A nanobody against a helical surface of Turicibacter ferredoxin

The binder covered a helical surface near the C-terminal end of a ferredoxin from Turicibacter, where nonpolar side chains lay among charged and polar ones. All structures were computed, and the effect of each edit was judged from how a predictive model rated the interface, with nothing measured. Both chains were numbered sequentially, without an antibody numbering scheme.

Target sequence: MSTRYQECVDECLACMKACNFCFNACLIDDHMEPFAHCIHLTKDCADICSFVAKALSSQTNFKNQLCQVCAEICRVCSVECMKHAHTYQHCLRCAQACESCAIACDKVLEVY

Starting nanobody: EVQLVESGGGLVQAGGSLRLSCVASGITSGGHAMAWYRQPPGNERDWVATIGPGITIYADSVKGRFTVSRDNAKNTLYLQMNSLEPEDTATYYCWDLRNVIWGQGTLVTVSS

The two are predicted to dock like this:
């Protein structure tokens, strides 16, 4: 597995972890209403990142389609988490992880 | 060294317009998420808008009046502010997700 594929797997796993942590943190906040979109997007992002990490590790024939969807979801999630990133560290870390993951997915796409 | 320098602030009458600029050095503005925030006198910083690859989102209080754009060749982020209201009076900051860095800010005063 090439270095960019390894990097993409690692970034997807890091993003999944950050999104799951952020998901839970948003749910237990007393004022959940401002986080409604963040809650939905971090869930979707964690799920796609987990799947893509597994698929790339097993050398899927669908890397282009999966990385494209993953990058798009990660970008949307990152931008949503940025609304809260100056106040909430879990949103900051999630936004950063999602942006890094989207970039790593783009690198896989550029080769093909 | 990463630096963000905001400019274009000033005194304007209600209903007027201003265009703010944020020049980035040491990083590229393209391909990454950046944001505008503002700090009204005596208050905390509030999120205004975020621009990422293919995505732009705005706070409800500024939708339809403010537009974020960027010129990657000039490494510059812009905030076009129209139909300004006295409640828009604040120091405006650009913010970079990657390095968690703020500019020094540019003051916008909207008189009634």

In the starting design, which was the first running best, CDR1 hydrogen-bonded to target Glu99, and CDR2 lay along target Arg75, Val76, Val79, Met82 and Lys83. CDR3 covered target Met82, Ala85, Leu92, Ala95, Gln96 and Glu99, while framework residues met target Lys83 and His86. Every edit was made in the binder, starting from the running best.

Step 1 combined p.Met34Phe and p.Ile57Trp, and ranked far worse. Binder Ile57 had rested against target Val79 and Lys83, while binder Met34 only grazed target Met82. Either aromatic ring may have been too bulky, but the variant could not be placed reliably on the target, so the cause stayed unknown.

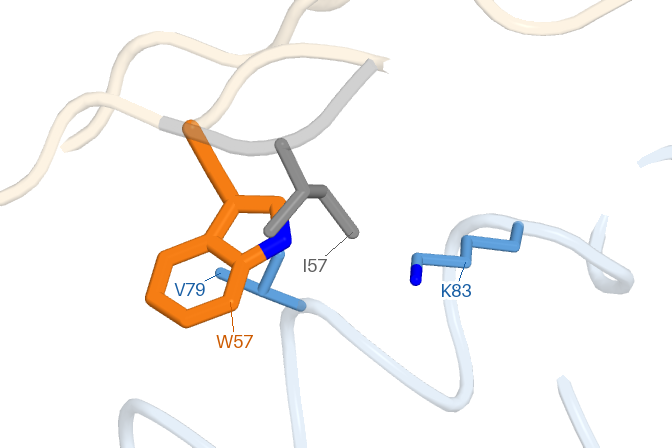
Close-up of p.Ile57Trp by target Val79 and Lys83, with the old side chain gray, the new one orange and target residues blue. The close-ups each come from a single predicted structure, whose polar contacts are dashed; the discussion ignores those that don't recur across predictions.

Step 2, p.Ile57Phe with p.Arg98Gln, was predicted to diminish binding greatly. The phenylalanine lay against target Val76 and Val79 without reaching Lys83, and binder Ile55 lost target Val79, suggesting that the ring displaced CDR2. The glutamine also removed a positive charge near target Glu99, which could have contributed.

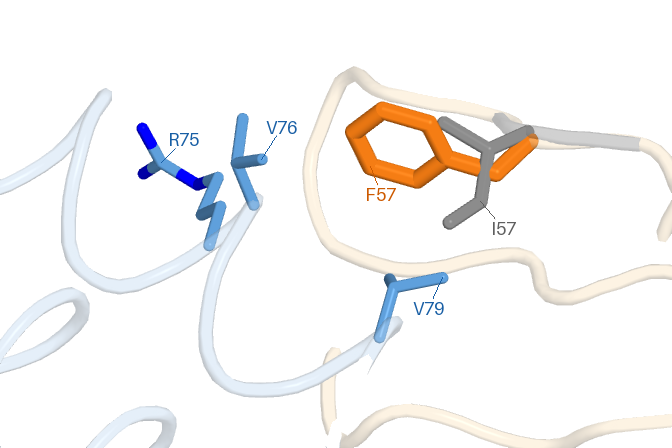
The p.Ile57Phe edit with target Arg75, Val76 and Val79, the old binder laid onto the new pose.

With p.Ala33Pro, p.Pro53Arg, p.Ile55Val and p.Leu97Gly in step 3, the modelled interaction got weaker. Binder Arg53 gained a salt bridge to target Glu99, and binder Val55 added contact with target Arg75. However, proline has no amide hydrogen, and the backbone hydrogen bond from position 33 to target Glu99 disappeared. Glycine kept the backbone bond to target Gln96 but gave up the leucine's packing on target Met82, Ala95, Gln96 and Glu99. These losses probably outweighed the gains.

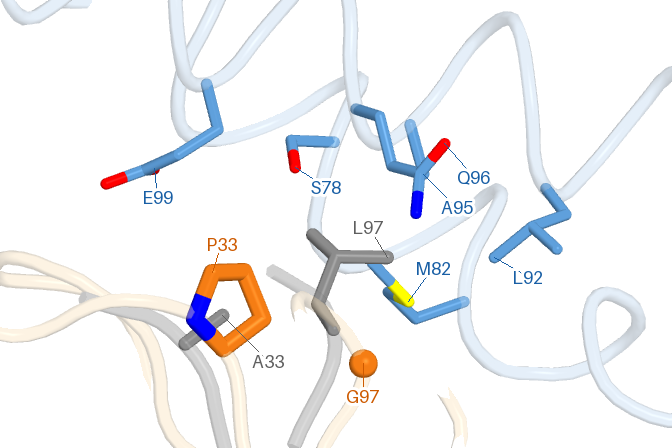
The p.Leu97Gly and p.Ala33Pro edits with target Met82, Ala95, Gln96 and Glu99.

Step 4 brought p.Met34Ser, p.Ala35Tyr, p.Leu97Met and p.Arg98Asp, and ranked much worse. No dependable pose emerged. The edits had replaced the well-packed binder Leu97, put a large ring near target Met82 and set an acid near target Glu99, and any of these might have been costly.

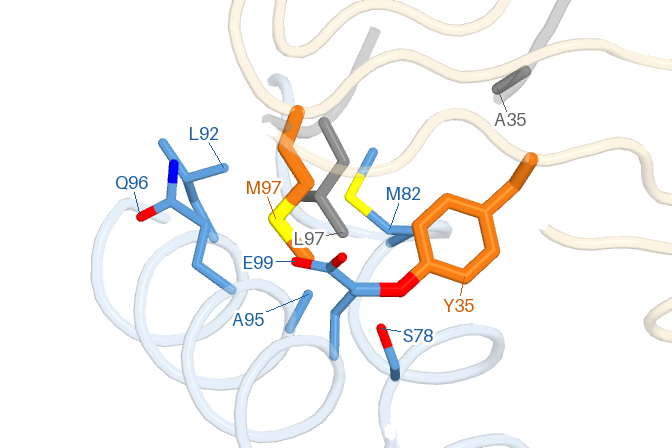
The p.Leu97Met and p.Ala35Tyr edits with target Met82, Leu92, Gln96 and Glu99.

Step 5, p.Thr28Ile with p.Ala33Gly, was predicted to be beneficial and became the running best. Binder position 28 had no lasting target contact before or after. Binder Gly33 lost the alanine's packing on target Met82 but kept the backbone hydrogen bond to target Glu99. Glycine may have let that backbone settle more comfortably, though the contacts alone did not explain the gain.

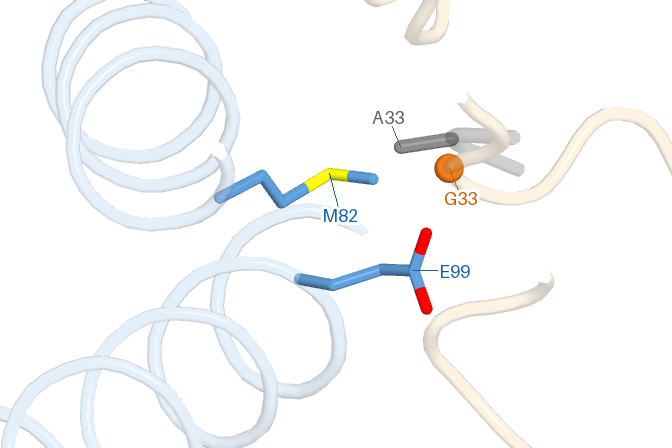
The p.Ala33Gly edit with target Met82 and Glu99.

In step 6, p.Gly52Leu and p.Pro53Ala were predicted to boost binding, and both were carried forward. Binder Gly52 had hardly touched target Val79, whereas leucine packed against target Arg75, Val79 and Glu99, whose charged members also offer nonpolar stems. Binder Ala53 largely withdrew from target Arg75 as binder Ile55 moved onto it, and binder Tyr37 lost its hydrogen bond to target His86. Filling the space beside the glycine was the likeliest benefit, although the edits were not separated.

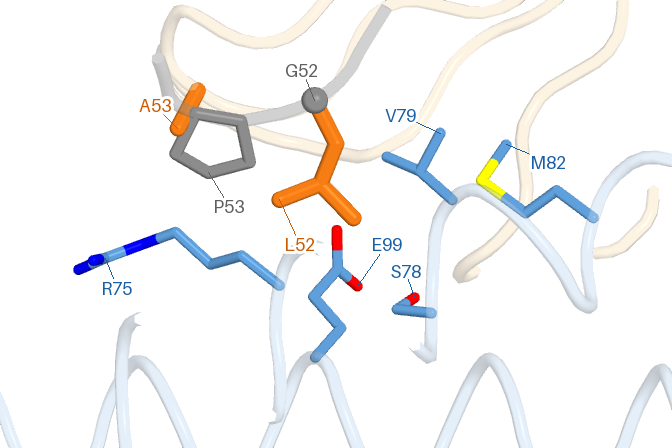
The p.Gly52Leu and p.Pro53Ala edits with target Arg75, Val79 and Glu99.

The pair in step 7, p.Ile55Val and p.Ile57Asp, was predicted to be neutral and was not kept. The valine added target Val76 to the contacts with Arg75 and Val79. The aspartate formed a salt bridge with target Lys83 but sat near the like charge of target Glu80, and both it and binder Leu52 lost target Val79. Gains and losses seemed to cancel.

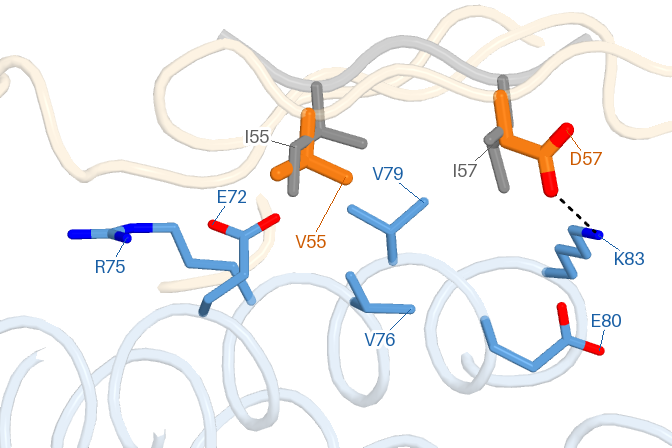
The p.Ile55Val and p.Ile57Asp edits with target Val76, Val79, Glu80 and Lys83.

Step 8 made p.Gly31Tyr, p.Met34Val, p.Leu52Ile and p.Arg98Asn, giving what was expected to be a far weaker binder. Of the residues replaced, only binder Leu52 had packed substantially against the target. The variant's position was too uncertain to show which edit mattered.

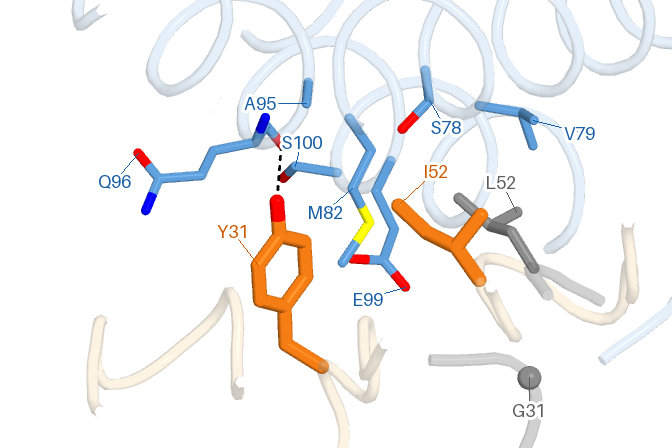
The p.Leu52Ile and p.Gly31Tyr edits with target Val79, Met82 and Glu99.

Step 9, p.Leu52Thr with p.Ala53Asn, ranked worse. The shorter threonine kept target Val79 but reached neither Arg75 nor Glu99. A new backbone hydrogen bond between binder Asn53 and target Arg75 apparently did not repay the lost packing.

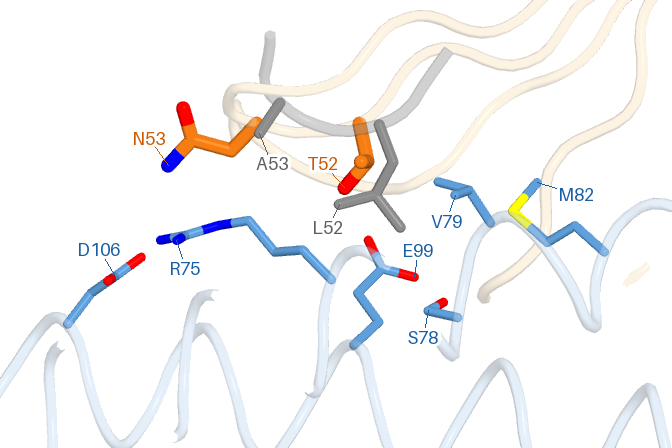
The p.Leu52Thr and p.Ala53Asn edits with target Arg75, Val79 and Glu99.

For step 10, p.Ala35Trp and p.Leu52His were predicted to be strongly deleterious. Tryptophan replaced a small residue at the edge of target Met82, and a polar ring replaced the packed leucine. Crowding was plausible, but no trustworthy pose was available to confirm it.

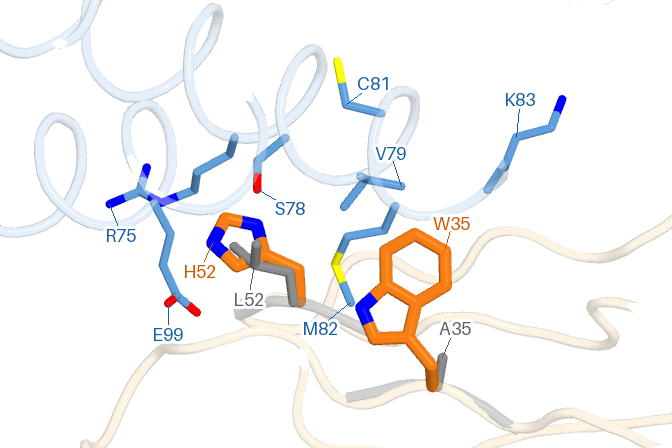
The p.Leu52His and p.Ala35Trp edits with target Arg75, Val79 and Met82, the variant laid onto the earlier design's pose.

Step 11 combined p.Gly30Ser, p.Ala53Gly, p.Ile55Val and p.Ile57Lys, and ranked about the same, leaving the running best in place. Binder positions 30 and 53 still contributed little contact, and the valine again added target Val76. The lysine preserved packing on target Val79 and Lys83 and formed a salt bridge with target Glu80, while binder Trp95 lost target Ala85. Position 57 could thus pair with either charged neighbour without a clear net gain.

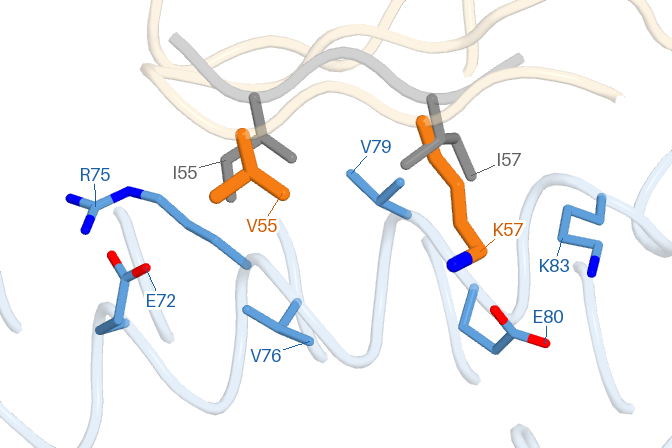
The p.Ile55Val and p.Ile57Lys edits with target Val76, Val79, Glu80 and Lys83.

Under p.Gly31Ala, p.Leu52Ile, p.Ala53Val and p.Ile57Lys in step 12, the modelled interaction became much weaker. Binder Ala31 picked up target Ile103, and binder Val53 only brushed target Arg75. The isoleucine, branched closer to the backbone than leucine, lost target Arg75, and this time the lysine touched only target Val79, with no salt bridge. Since Lys57 had been tolerated in step 11, the other edits were more suspect, perhaps through a shift of CDR2.

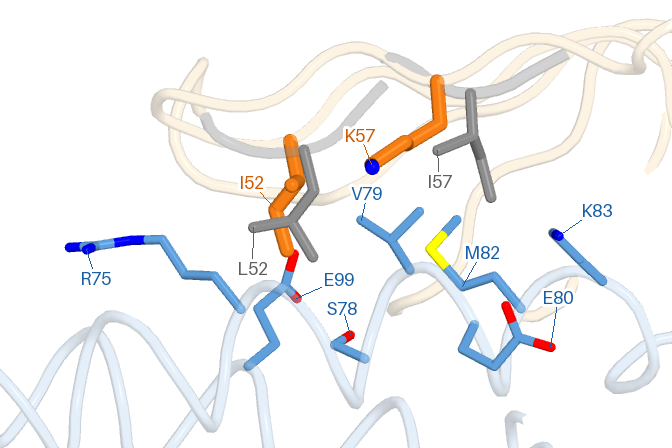
The p.Leu52Ile and p.Ile57Lys edits with target Arg75, Val79, Lys83 and Glu99.

Step 13 joined p.Gly30Asp, p.His32Arg, p.Ile55Val and p.Ile57Asp, ranked better and became the running best. Much as in step 7, the valine added target Val76, the aspartate paired with target Lys83 near Glu80, and binder Leu52 lost target Val79. Those two edits had been neutral by themselves, which pointed to the CDR1 pair. Yet binder Asp30 made no stable target contact, and binder Arg32 only skimmed target Glu99, as the histidine had by then. Longer-range attraction to that glutamate was possible, but the contacts left the gain unexplained.

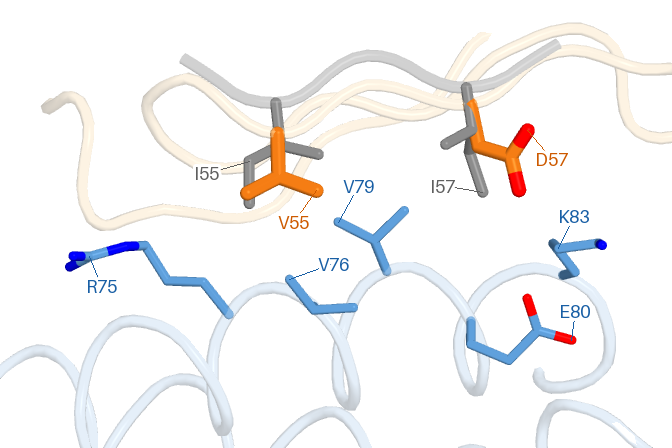
The p.Ile55Val and p.Ile57Asp edits with target Arg75, Val76, Glu80 and Lys83.

Step 14, p.Gly33Pro with p.Leu52Phe, was predicted to diminish binding. The phenylalanine added target Ser78 and Val79 to the leucine's contacts, and the proline packed on target Met82 and Glu99. Binder Arg98 took over from Leu97 in packing against target Glu99. As in step 3, proline removed the backbone hydrogen bond to that glutamate, a loss the extra packing may not have covered.

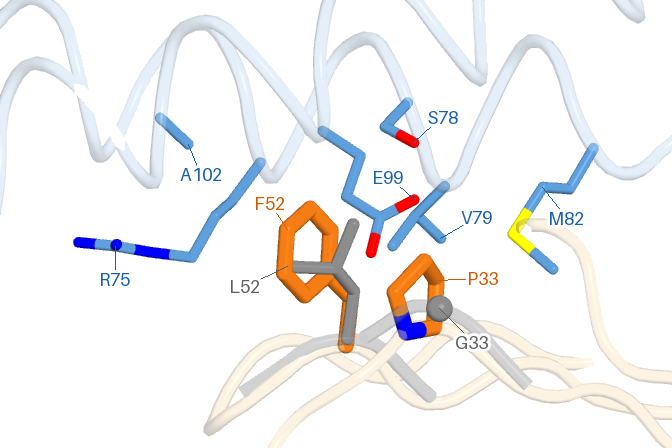
The p.Leu52Phe and p.Gly33Pro edits with target Ser78, Val79, Met82 and Glu99.

In step 15, p.Leu52Pro and p.Arg98Tyr ranked far worse. Binder Arg98 had by now acquired a salt bridge to target Glu99 and a backbone hydrogen bond to target Gln96, and tyrosine kept neither. The proline traded target Arg75 and Glu99 for Val79, and binder Val55 lost target Val76. Both loops loosened their hold on target Glu99, a likely reason for the drop.

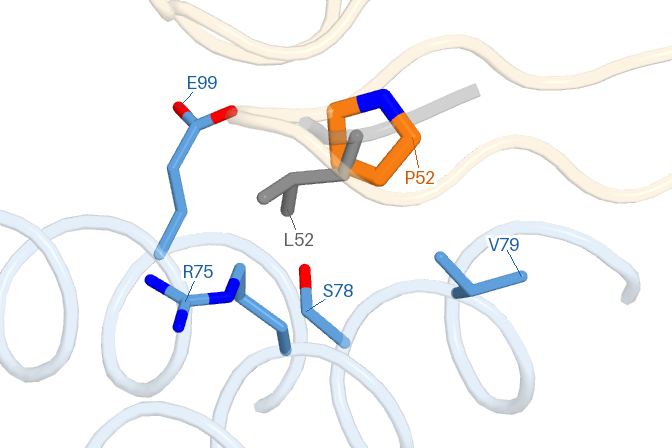
The p.Leu52Pro edit with target Arg75, Val79 and Glu99.

Step 16, comprising p.Gly31Ala, p.Arg32Trp, p.Thr50Tyr and p.Leu97Val, was predicted to be highly deleterious. Binder Thr50 had fitted against target Val79 and Met82, where tyrosine may have been too large, and valine shortened the central CDR3 contact. Without a credible pose, these remained guesses.

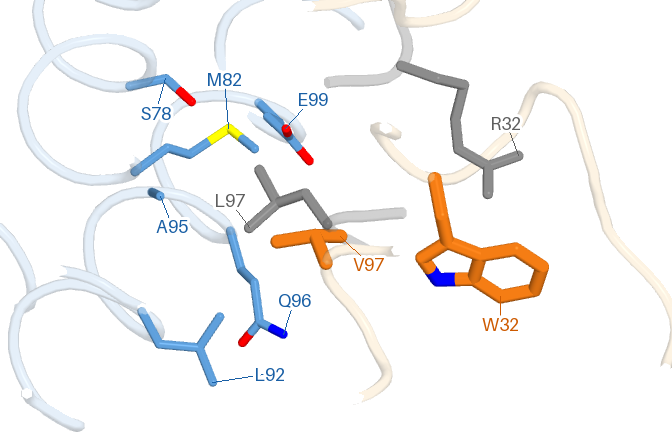
The p.Leu97Val and p.Arg32Trp edits with target Met82, Ala95, Gln96 and Glu99.

Step 17 made p.Asp30Ser and p.Arg32Val, and the result was expected to be a weaker binder. Binder position 30 still lacked a lasting contact, and position 32 remained at the fringe of target Glu99. The contacts offered no explanation, though the result agreed with step 13 in favoring the charged CDR1 pair.

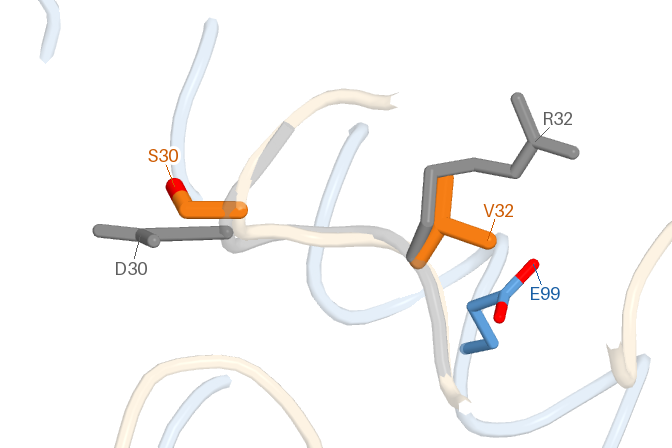
The p.Arg32Val and p.Asp30Ser edits with target Glu99.

The best design overall came from step 13. It carried p.Thr28Ile, p.Gly30Asp, p.His32Arg, p.Ala33Gly, p.Gly52Leu, p.Pro53Ala, p.Ile55Val and p.Ile57Asp, ranked far better than the start, and had a confidently predicted interface.

Final nanobody: EVQLVESGGGLVQAGGSLRLSCVASGIISDGRGMAWYRQPPGNERDWVATILAGVTDYADSVKGRFTVSRDNAKNTLYLQMNSLEPEDTATYYCWDLRNVIWGQGTLVTVSS

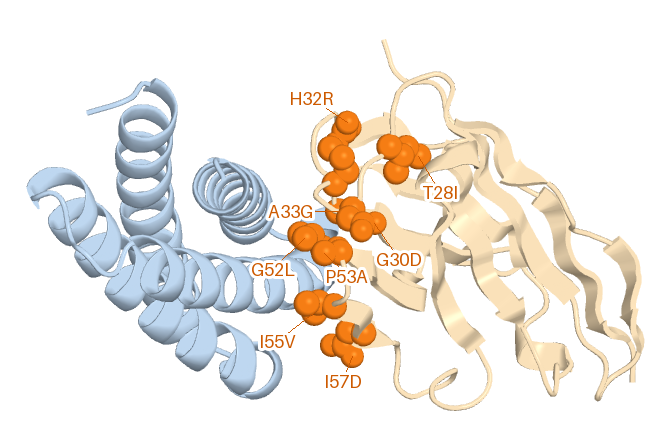
The whole final complex, with the target pale blue, the binder pale orange and side chains that differ from the start as orange spheres.

The predictions favored a binder that surrounded target Glu99 with a free backbone amide at Gly33, a positive charge at Arg98, and leucines at positions 52 and 97. Binder Leu52 also reached target Arg75, while binder Leu97 covered target Met82, Ala95 and Gln96. Compact side chains, binder Thr50 and Val55, suited the patch around target Val79. Binder Trp95 and Val100 covered target Leu92, and the framework aromatics Tyr37, Trp47 and Trp102 met target His86 and Lys83, although none of these was varied. Binder position 57 accepted isoleucine or a charged partner for target Lys83 or Glu80, and Asp30 with Arg32 was favored despite little direct contact.

The predictions disfavored designs with proline at binder position 33, aromatic rings at 35, 50 or 57, or replacements for Met34, Leu52, Leu97 or Arg98. Because every step changed several residues, these were patterns across combinations, with the most support where the same loss recurred, as with the backbone hydrogen bond to target Glu99.